# Minibinder variants against leucine-rich repeat-containing protein 51

Target, leucine-rich repeat-containing protein 51 from Schistosomatidae: MTELADKKSDDESFGIFQPLDYSFLNIKNLSDLPVCSPRIIPSINSVIKKDINGKWISQTLKINNNQIEDISTLPIVVYELLGDTSNLTWLDLSCNNIPSIPNSFSSLKHLKIIYMHGNKIATFQEVIKLRQLPKLTKLTLHGNPIEKEKGYFHTVLSILPNLVTLDFTGISRADKQTAALIRRPGQNKH

Starting minibinder, 65 residues: PRPLTLLDFARLFERLERELSRFLDRALAGVDPEERRAIRRPAYRVFKQTFDRFAYAYYDYHANN

Structure prediction before any mutation:
């Protein structure tokens, strides 16, 4: 027996490559990432690598704990950093000043995990924009103004029924049933 | 022994997050579901922030020493 067979889903979430880490760098503009040096922990196993085209080899982008407001250009920046957006499965945007989710996120079709907690997202209209991400299974939105909306948890689940986890909370069958009874924003028409 | 990599931190986070989830499921059994979520959300925010702070401090130490 190999331990890999027992933990396949966890390893697939991270892959085998080092995260591309721009956390805690006081970044205000996403356009600055390509000219910033990401964090590198010295060791022979910690050096993140570039491919032959000079693109970072990673499946994870950490931009948490900065001062970013506008993420409309994120897919362009991801392409500049990684060369191919299809490798990006985990995005940490937590603890910034982000008020909106751009429609351009639809181009990041392989995202499985998005952390957005501790931002400025206030309406369910922003959550609706994430429906275009077919592989999204883990999302955080707590610590945003939207959390204070009545019925927050189940309304998000009604918009995004494929989530496995919301706000680090596993979604039960009862949660899915409750969410299925809620009229979703932008889906009231039959 | 070699310093921990960024990948090691990412894997440790997922493991610890799962253990915290299991603990909270047991500790909050029988609590009203809305109240359970109200307790879990701030707990996870503190957990994630603390973990990221530790990873940052670890990185900063090894980058400067």
């Amino acid at each position: 027996m190999t331990e890999l067979a027992d933990k396949k889903s966890d390893d697939e979430s991270f892959g085998i490559f080092q995260p591309l880490d721009y956390s805690f760098l006081n970044i205000k503009n996403l356009s600055d990432l390509p000219v910033c040096s990401p964090r590198i922990i010295p060791s022979i196993n910690s050096v993140i690598k570039k491919d032959i085209n000079g693109k970072w080899i990673s499946q994870t982008l950490k931009i948490n704990n900065n001062q970013i407001e506008d993420i409309s250009t994120l897919p362009i920046v991801v392409y500049e950093l990684l060369g191919d957006t299809s490798n990006l499965t985990w995005l940490d945007l937590s603890c910034n000043n982000i008020p909106s989710i751009p429609n351009s996120f639809s181009s990041l079709k392989h995202l499985k995990i998005i952390y957005m907690h501790g931002n400025k997202i206030a309406t369910f209209q922003e959550v609706i924009k994430l429906r275009q991400l077919p592989k999204l299974t883990k999302l955080t939105l707590h610590g945003n103004p939207i959390e204070k909306e009545k019925g927050y948890f189940h309304t998000v689940l009604s918009i995004l029924p494929n989530l496995v986890t919301l706000d680090f909370t596993g979604i039960s069958r009862a949660d899915k049933q409750t969410a299925a009874l809620i009229r979703r924003p932008g889906q009231n028409k039959h | 022994p070699r310093p921990l990599t960024l990948l090691d931190f990412a894997r440790l986070f997922e493991r610890l997050e799962r253990e915290l989830s299991r603990f909270l499921d047991r500790a909050l059994a029988g609590v009203d579901p809305e109240e359970r979520r109200a307790i879990r959300r701030p707990a996870y925010r503190v957990f994630k922030q603390t973990f990221d702070r530790f990873a940052y401090a670890y990185y900063d130490y090894h980058a400067n020493n």

The site spans target strands bearing Lys62, Trp90, Asp92 and Tyr115, together with nearby loops and helices. On one side is the target's N-terminal region, including Phe14, Phe24 and Arg39, and on the other are its His142, Asp167 and Phe168. Binder helix 1 reaches from target Gln18 and Pro19 to Phe168, while helix 2 runs back across the site from target Asp175 to Ile41.

All structures and binding outcomes here are computed, and none comes from an experiment. Each step mutates the parent sequence, meaning the best design so far, and only an improved variant replaces it.

## Contacts along the two helices

Step 1 is Tyr59Leu, late in helix 2, where the tyrosine rests against target Ile41. With this mutation, the prediction is that the binder may well bind less avidly. No reliable pose emerges, and the mutation is dropped. In this background, the smaller leucine may not make up for the ring's broad surface.

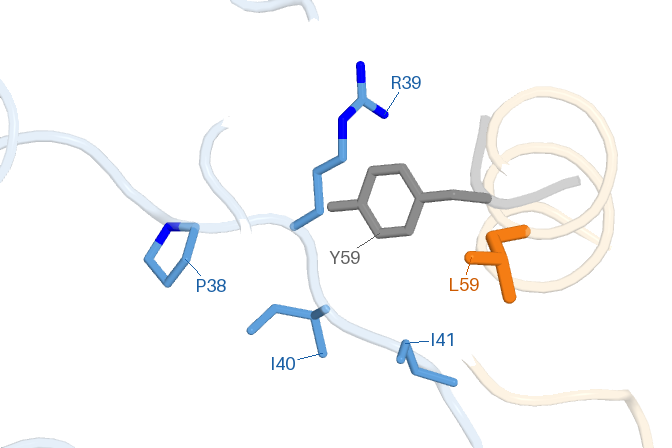
Binder Tyr59Leu beside target Arg39 and Ile41, with the old side chain in gray, the new one in orange and target residues in blue. Here and below, any dashes link polar atoms that lie close in one sampled model; a bond that most other predictions lack is treated as absent in the text.

Step 2, Glu14Asp, shortens a helix 1 side chain that touches target Phe14. Our model suggests that this has little effect on recognition of the target, so the parent sequence stays. Aspartate preserves both the charge and the contact, which probably accounts for the tie.

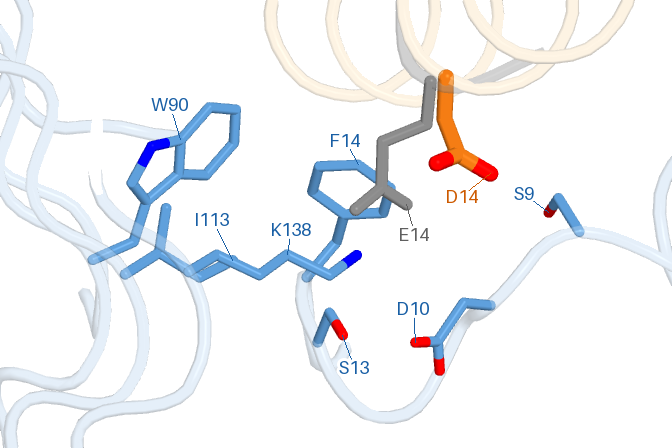
Binder Glu14Asp with target Asp10, Phe14 and Trp90.

Step 3, Tyr44Phe, removes the hydroxyl from a helix 2 ring lying against target Phe168. Predicted binding is far better than that of the parent sequence, and the mutation is carried forward. The ring keeps its partner, while binder Arg40 gains a hydrogen bond to the target Phe168 backbone. Binder Arg41 now meets target Tyr152 and forms a salt bridge with target Asp167. Burying an unpaired hydroxyl is costly, so its removal may let this region settle more closely.

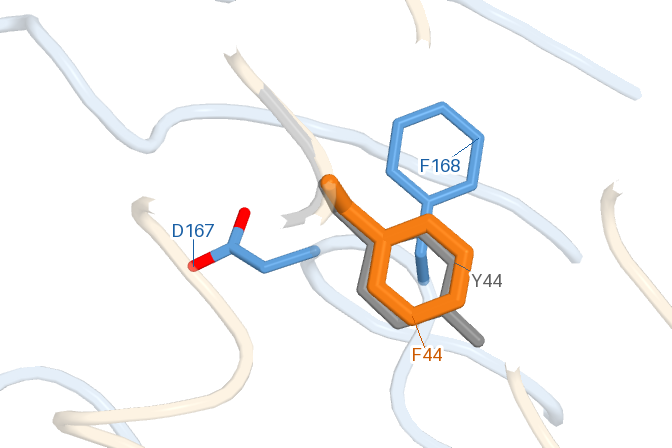
Binder Tyr44Phe with target Asp167 and Phe168.

Step 4 combines Leu6Ile, Lys48Gln, Asp52Leu and Ala63Arg. Binder Leu6 touches target Pro19 and makes a backbone hydrogen bond to target Gln18. Binder Lys48 and Asp52 form salt bridges with target Asp92 and Lys62, respectively, and binder Ala63 has no regular partner. By the prediction, this variant should bind far less tightly than the parent sequence, which is retained. The model cannot place it with confidence. Removing the paired charges is a plausible cause, but no mutation is tested alone.

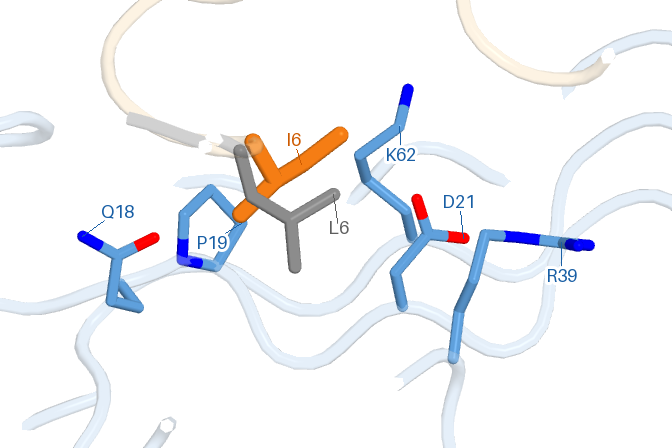
Binder Leu6Ile, overlaid on the parent pose, with target Gln18, Pro19 and Asp21.

## The binder's N-terminal loop

Step 5, Leu4His, changes a loop residue with no lasting target contact. If the binder takes this mutation, its complex is expected to form far less readily. There is no dependable pose, and the contacts do not explain the loss. Leucine stays.

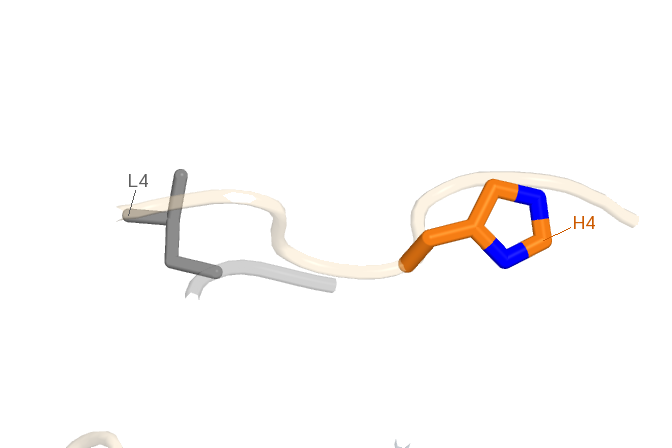
Binder Leu4His, overlaid on the parent pose, with no target residue near enough to draw.

Step 6, Leu4Glu, puts an acid at the same noncontacting position. The variant's modelled binding underperforms the parent sequence by a wide margin, and it is set aside, again without a trustworthy pose. Both replacements are more polar than leucine, which might support the binder's own structure, though that is conjecture.

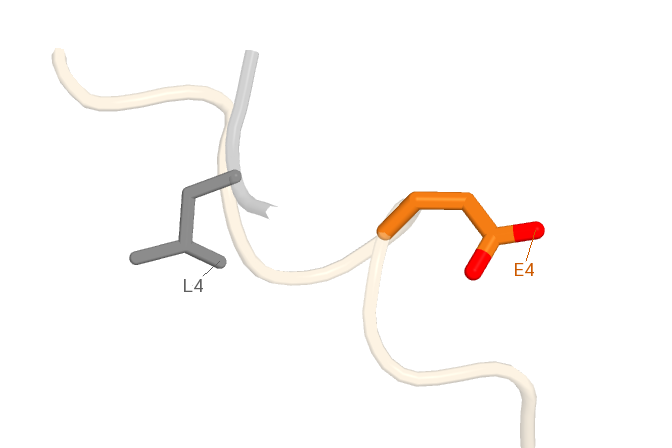
Binder Leu4Glu, overlaid on the parent pose, with no target residue within drawing range.

## The patch around target His142

Step 7 is Arg45Phe, at a helix 2 position touching target His142. With it, the binder may well bind far more avidly, according to the model, and this variant becomes the parent sequence. The ring contacts target His117 and Gly118 as well as His142, and binder Gln49 gains a hydrogen bond to target Asn65. A flat aromatic group probably fits this histidine and glycine surface better than a flexible arginine with no salt bridge.

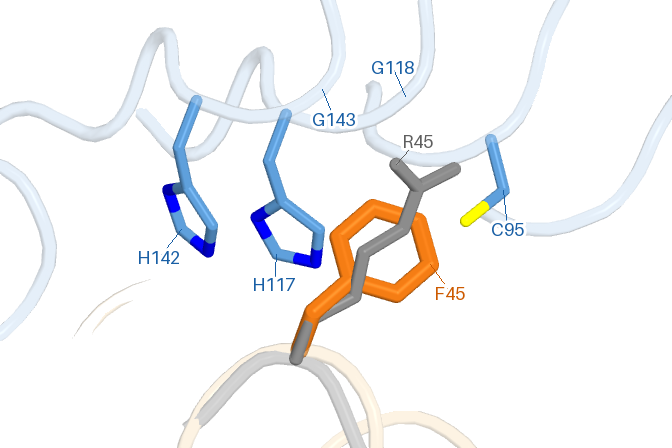
Binder Arg45Phe with target Cys95, His117, Gly118 and His142.

## The target's N-terminal region

Step 8, Leu6Pro, alters the start of helix 1, where leucine touches target Pro19 and Asp21 and makes a backbone hydrogen bond to target Gln18. Our model suggests that recognition is essentially unaffected, and the parent sequence stands. Proline, which lacks an amide hydrogen, keeps only the contact with target Pro19. Binder Thr5 picks up a hydrogen bond to target Gln18, which may compensate.

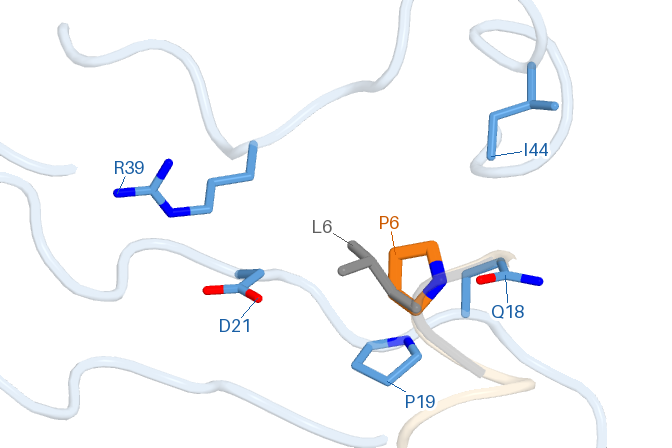
Binder Leu6Pro with target Gln18, Pro19 and Asp21.

Step 9, Tyr56Ala, removes a helix 2 ring that leans on target Phe24 and Arg39. Computed binding is on par with that of the parent sequence, which is kept. Alanine still reaches both residues, suggesting that the ring adds little here.

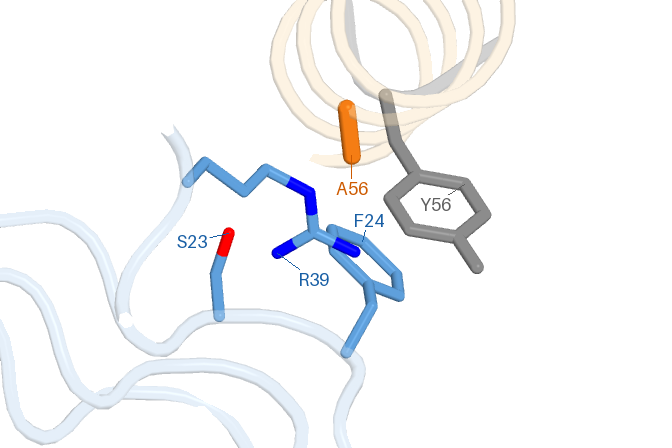
Binder Tyr56Ala with target Ser23, Phe24 and Arg39.

Step 10 joins Leu6Pro, Glu14Leu, Tyr56Ala and Tyr59Leu. Binder Leu6 lies by target Gln18, Pro19 and Asp21, and binder Glu14 by target Phe14. The two tyrosines together cover target Phe24, Arg39 and Ile41. This variant is predicted to bind more tightly than the parent sequence, and all four mutations are carried forward.

Binder Leu14 now touches target Trp90 as well as Phe14, an aromatic pair that plausibly suits a nonpolar side chain. Binder Pro6 meets target Pro19, binder Ala56 meets target Phe24, and binder Leu59 meets target Arg39 and Ile41. Glu14Leu is not tested alone, so the gain belongs to the set. Tyr59Leu is unfavorable in step 1, and its effect may depend on the surrounding sequence.

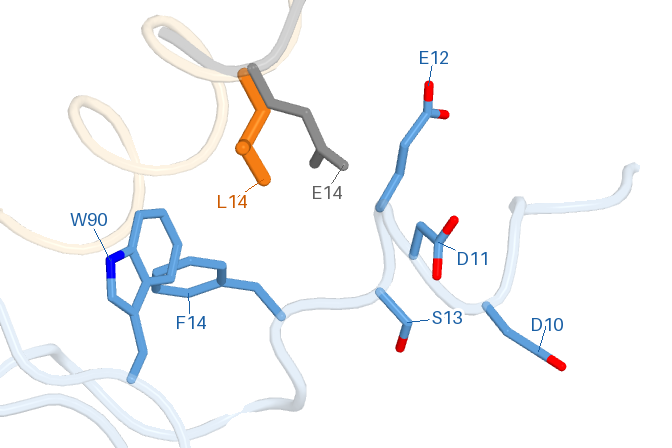
Binder Glu14Leu with target Phe14 and Trp90.

## The target's strands and their surroundings

Step 11 combines Ala10Asp, Arg53Leu, Ala55Val and Leu59Phe. Binder Ala10 touches target Phe14, binder Arg53 touches target Phe24, and binder Leu59 touches target Arg39 and Ile41. Binder Ala55 has no consistent contact. With these mutations, the complex is expected to form less readily, and none is kept. Binder Asp10 gains a salt bridge to target Lys62 and meets target Trp90, but loses target Phe14, while binder Phe59 loses target Arg39. The new ion pair may not repay the lost packing, though the cause is not isolated.

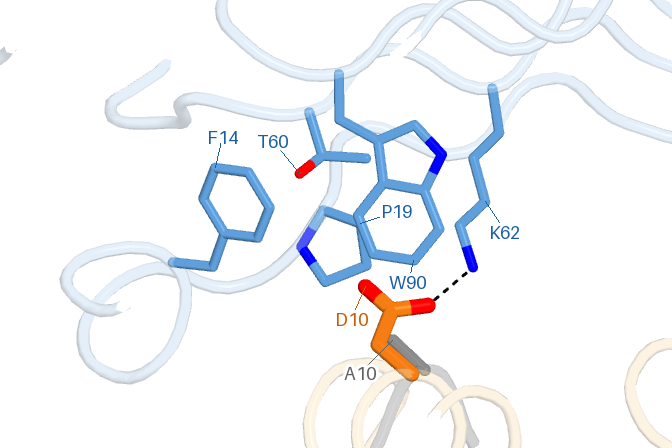
Binder Ala10Asp with target Phe14, Lys62 and Trp90.

Step 12, Ala10Met, enlarges the helix 1 residue beside target Phe14. The variant's predicted binding parallels that of the parent sequence, so alanine remains. Methionine reaches target Pro19, Thr60 and Trp90 instead, while binder Leu7 loses its contact with target Pro19. The mutation seems to trade one set of contacts for another.

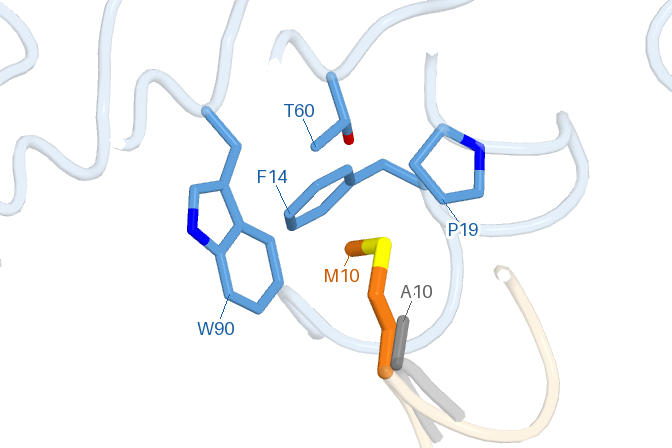
Binder Ala10Met with target Phe14, Pro19, Thr60 and Trp90.

Step 13 introduces Leu7Tyr, Leu14Trp, Lys48Tyr and Gln49Trp. Between them, the leucines cover target Phe14, Gln18, Pro19 and Trp90. Binder Lys48 pairs with target Asp92, and binder Gln49 hydrogen-bonds to target Asn65. The model indicates that the binder may well bind far less avidly, and the set is discarded. Binder Tyr48 replaces the salt bridge with hydrogen bonds to target Lys62 and Asp92, and binder Trp49 exchanges its hydrogen bond for contact with target Phe24. Neither new helix 1 ring touches target Phe14. The combined bulk or the lost charge could be responsible.

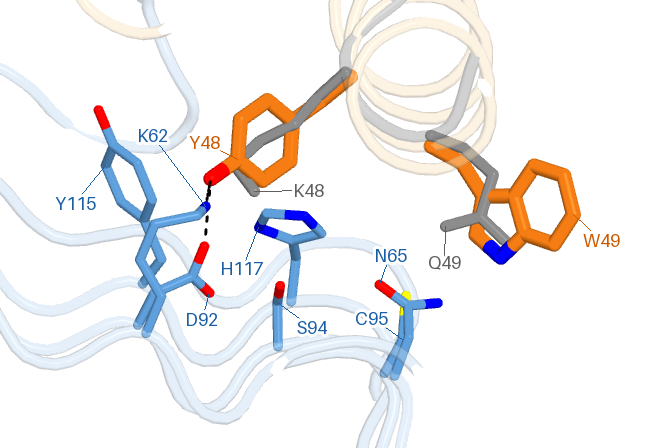
Binder Lys48Tyr and Gln49Trp with target Lys62, Asn65, Asp92, Tyr115 and His117.

Step 14 is Ala63Met, at the end of helix 2, where alanine only grazes target Ile40, Ile41 and Pro42. Our model suggests no real change in recognition, and the mutation is not adopted. Methionine reaches target Arg39, but the binder's N-terminal end loses its hydrogen bonds to target Gln18, possibly cancelling any benefit.

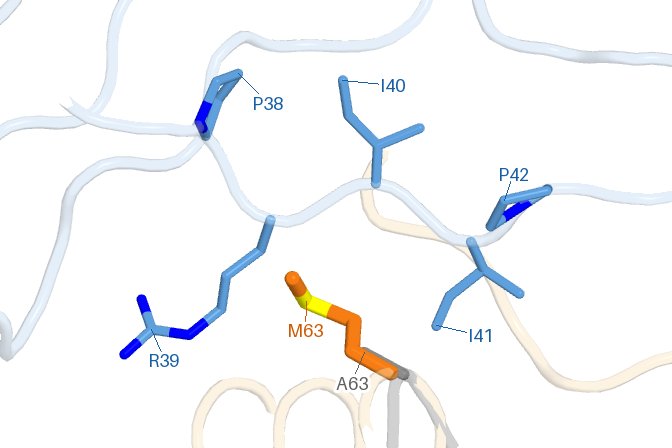
Binder Ala63Met with target Arg39, Ile40, Ile41 and Pro42.

Step 15 combines Ala10Gln, Arg37Leu, Arg41Lys and Asp52Leu. Binder Ala10 touches target Phe14, and the others form salt bridges: binder Arg37 with target Asp175, binder Arg41 with target Glu147 and Asp167, and binder Asp52 with target Lys62. Predicted binding is far worse than that of the parent sequence, which stays. No convincing pose is obtained. Disrupted charge pairing along helix 2 is a reasonable explanation, but the individual effects cannot be separated.

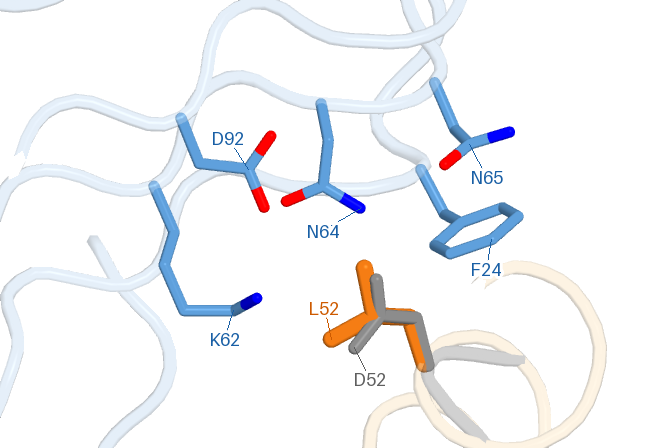
Binder Asp52Leu, overlaid on the parent pose, with target Phe24, Lys62, Asn64 and Asp92.

## The loops bearing target Phe14 and Ile44

Step 16 makes Leu14Trp alone, replacing the leucine that contacts target Phe14 and Trp90. By the prediction, the variant should bind about as well as the parent sequence, so leucine is retained. Tryptophan keeps target Phe14 and swaps target Trp90 for Ile113 and Lys138. The position apparently has room for a large ring, so this mutation alone is unlikely to explain step 13.

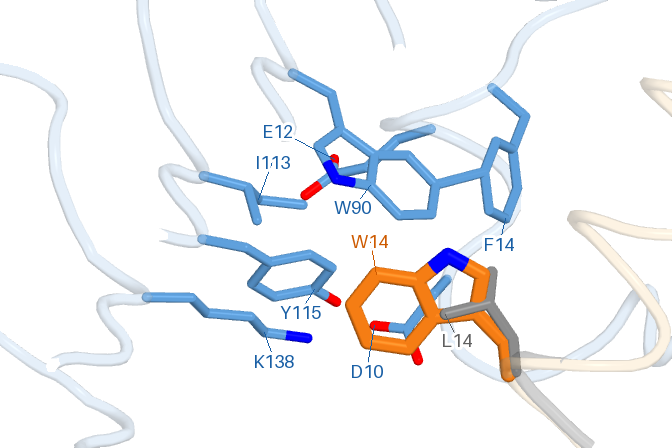
Binder Leu14Trp with target Phe14, Trp90, Ile113 and Lys138.

Step 17 brings together Leu7Arg, Gln49Glu, Arg53Asp and Ala63Lys. Binder Leu7 sits among target Phe14, Gln18 and Pro19, binder Gln49 bonds to target Asn65, and binder Arg53 rests on target Phe24. Binder Ala63 merely brushes the target. If the binder takes all four, its complex is expected to form far less readily, and the parent sequence is kept. The pose is uncertain. Placing charges against nonpolar surfaces may be costly, but no single mutation can be blamed.

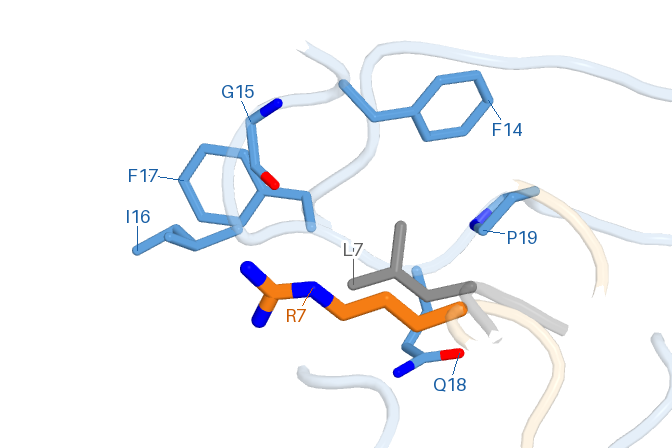
Binder Leu7Arg, overlaid on the parent pose, with target Phe14, Ile16, Gln18 and Pro19.

Step 18, Arg2Trp, changes a loop residue in glancing contact with target Ile44. The variant's computed binding roughly matches that of the parent sequence, and arginine stays. Tryptophan lies against target Ile44, but packing from a probably flexible terminus may be worth little.

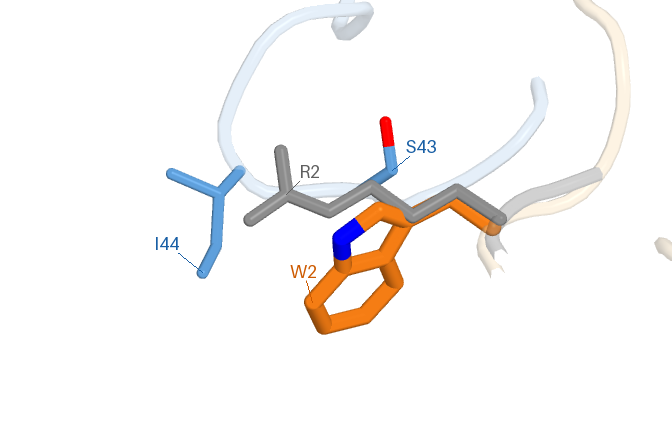
Binder Arg2Trp with target Ser43 and Ile44.

## The whole interface

The best design in the series is the step 10 variant: PRPLTPLDFARLFLRLERELSRFLDRALAGVDPEERRAIRRPAFFVFKQTFDRFAAAYLDYHANN

It carries Leu6Pro, Glu14Leu, Tyr44Phe, Arg45Phe, Tyr56Ala and Tyr59Leu. It is predicted to bind far better than the starting design, and its interface is modelled with confidence.

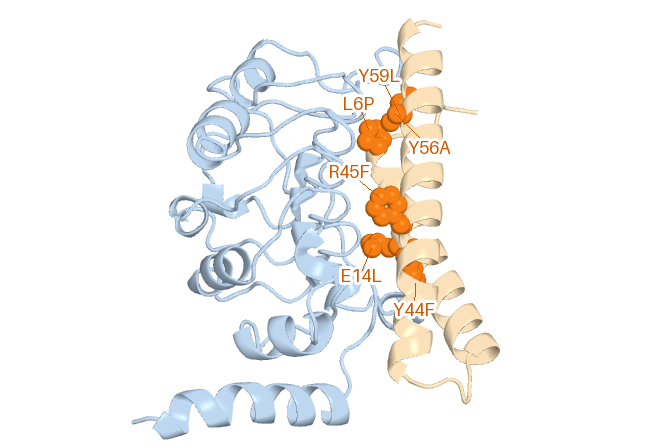
The whole final complex, with the target in pale blue, the binder in pale orange and side chains that differ from the start as orange spheres.

The predictions most clearly favor phenylalanine at binder positions 44 and 45, the first against target Phe168 and the second against target His117, Gly118 and His142. Each brings a large predicted gain as a single mutation. They also favor keeping the surrounding polar residues: binder Arg37, Arg41 and Lys48 facing target acids, binder Asp52 facing target Lys62, and binder Arg40 and Gln49 supplying hydrogen bonds. Support for these is less direct, resting on modelled contacts and combined mutations.

Toward the target's N-terminal region, the favored binder face is largely nonpolar, with Pro6, Leu7, Ala10, Leu14, Ala56 and Leu59. Larger side chains at binder positions 2, 10, 14, 56 and 63 can be tolerated but bring no predicted benefit alone. The predictions argue against histidine or glutamate in place of binder Leu4, and against combinations that strip helix 2 of its salt bridges, add several bulky rings at once or put new charges against the target's nonpolar loop residues.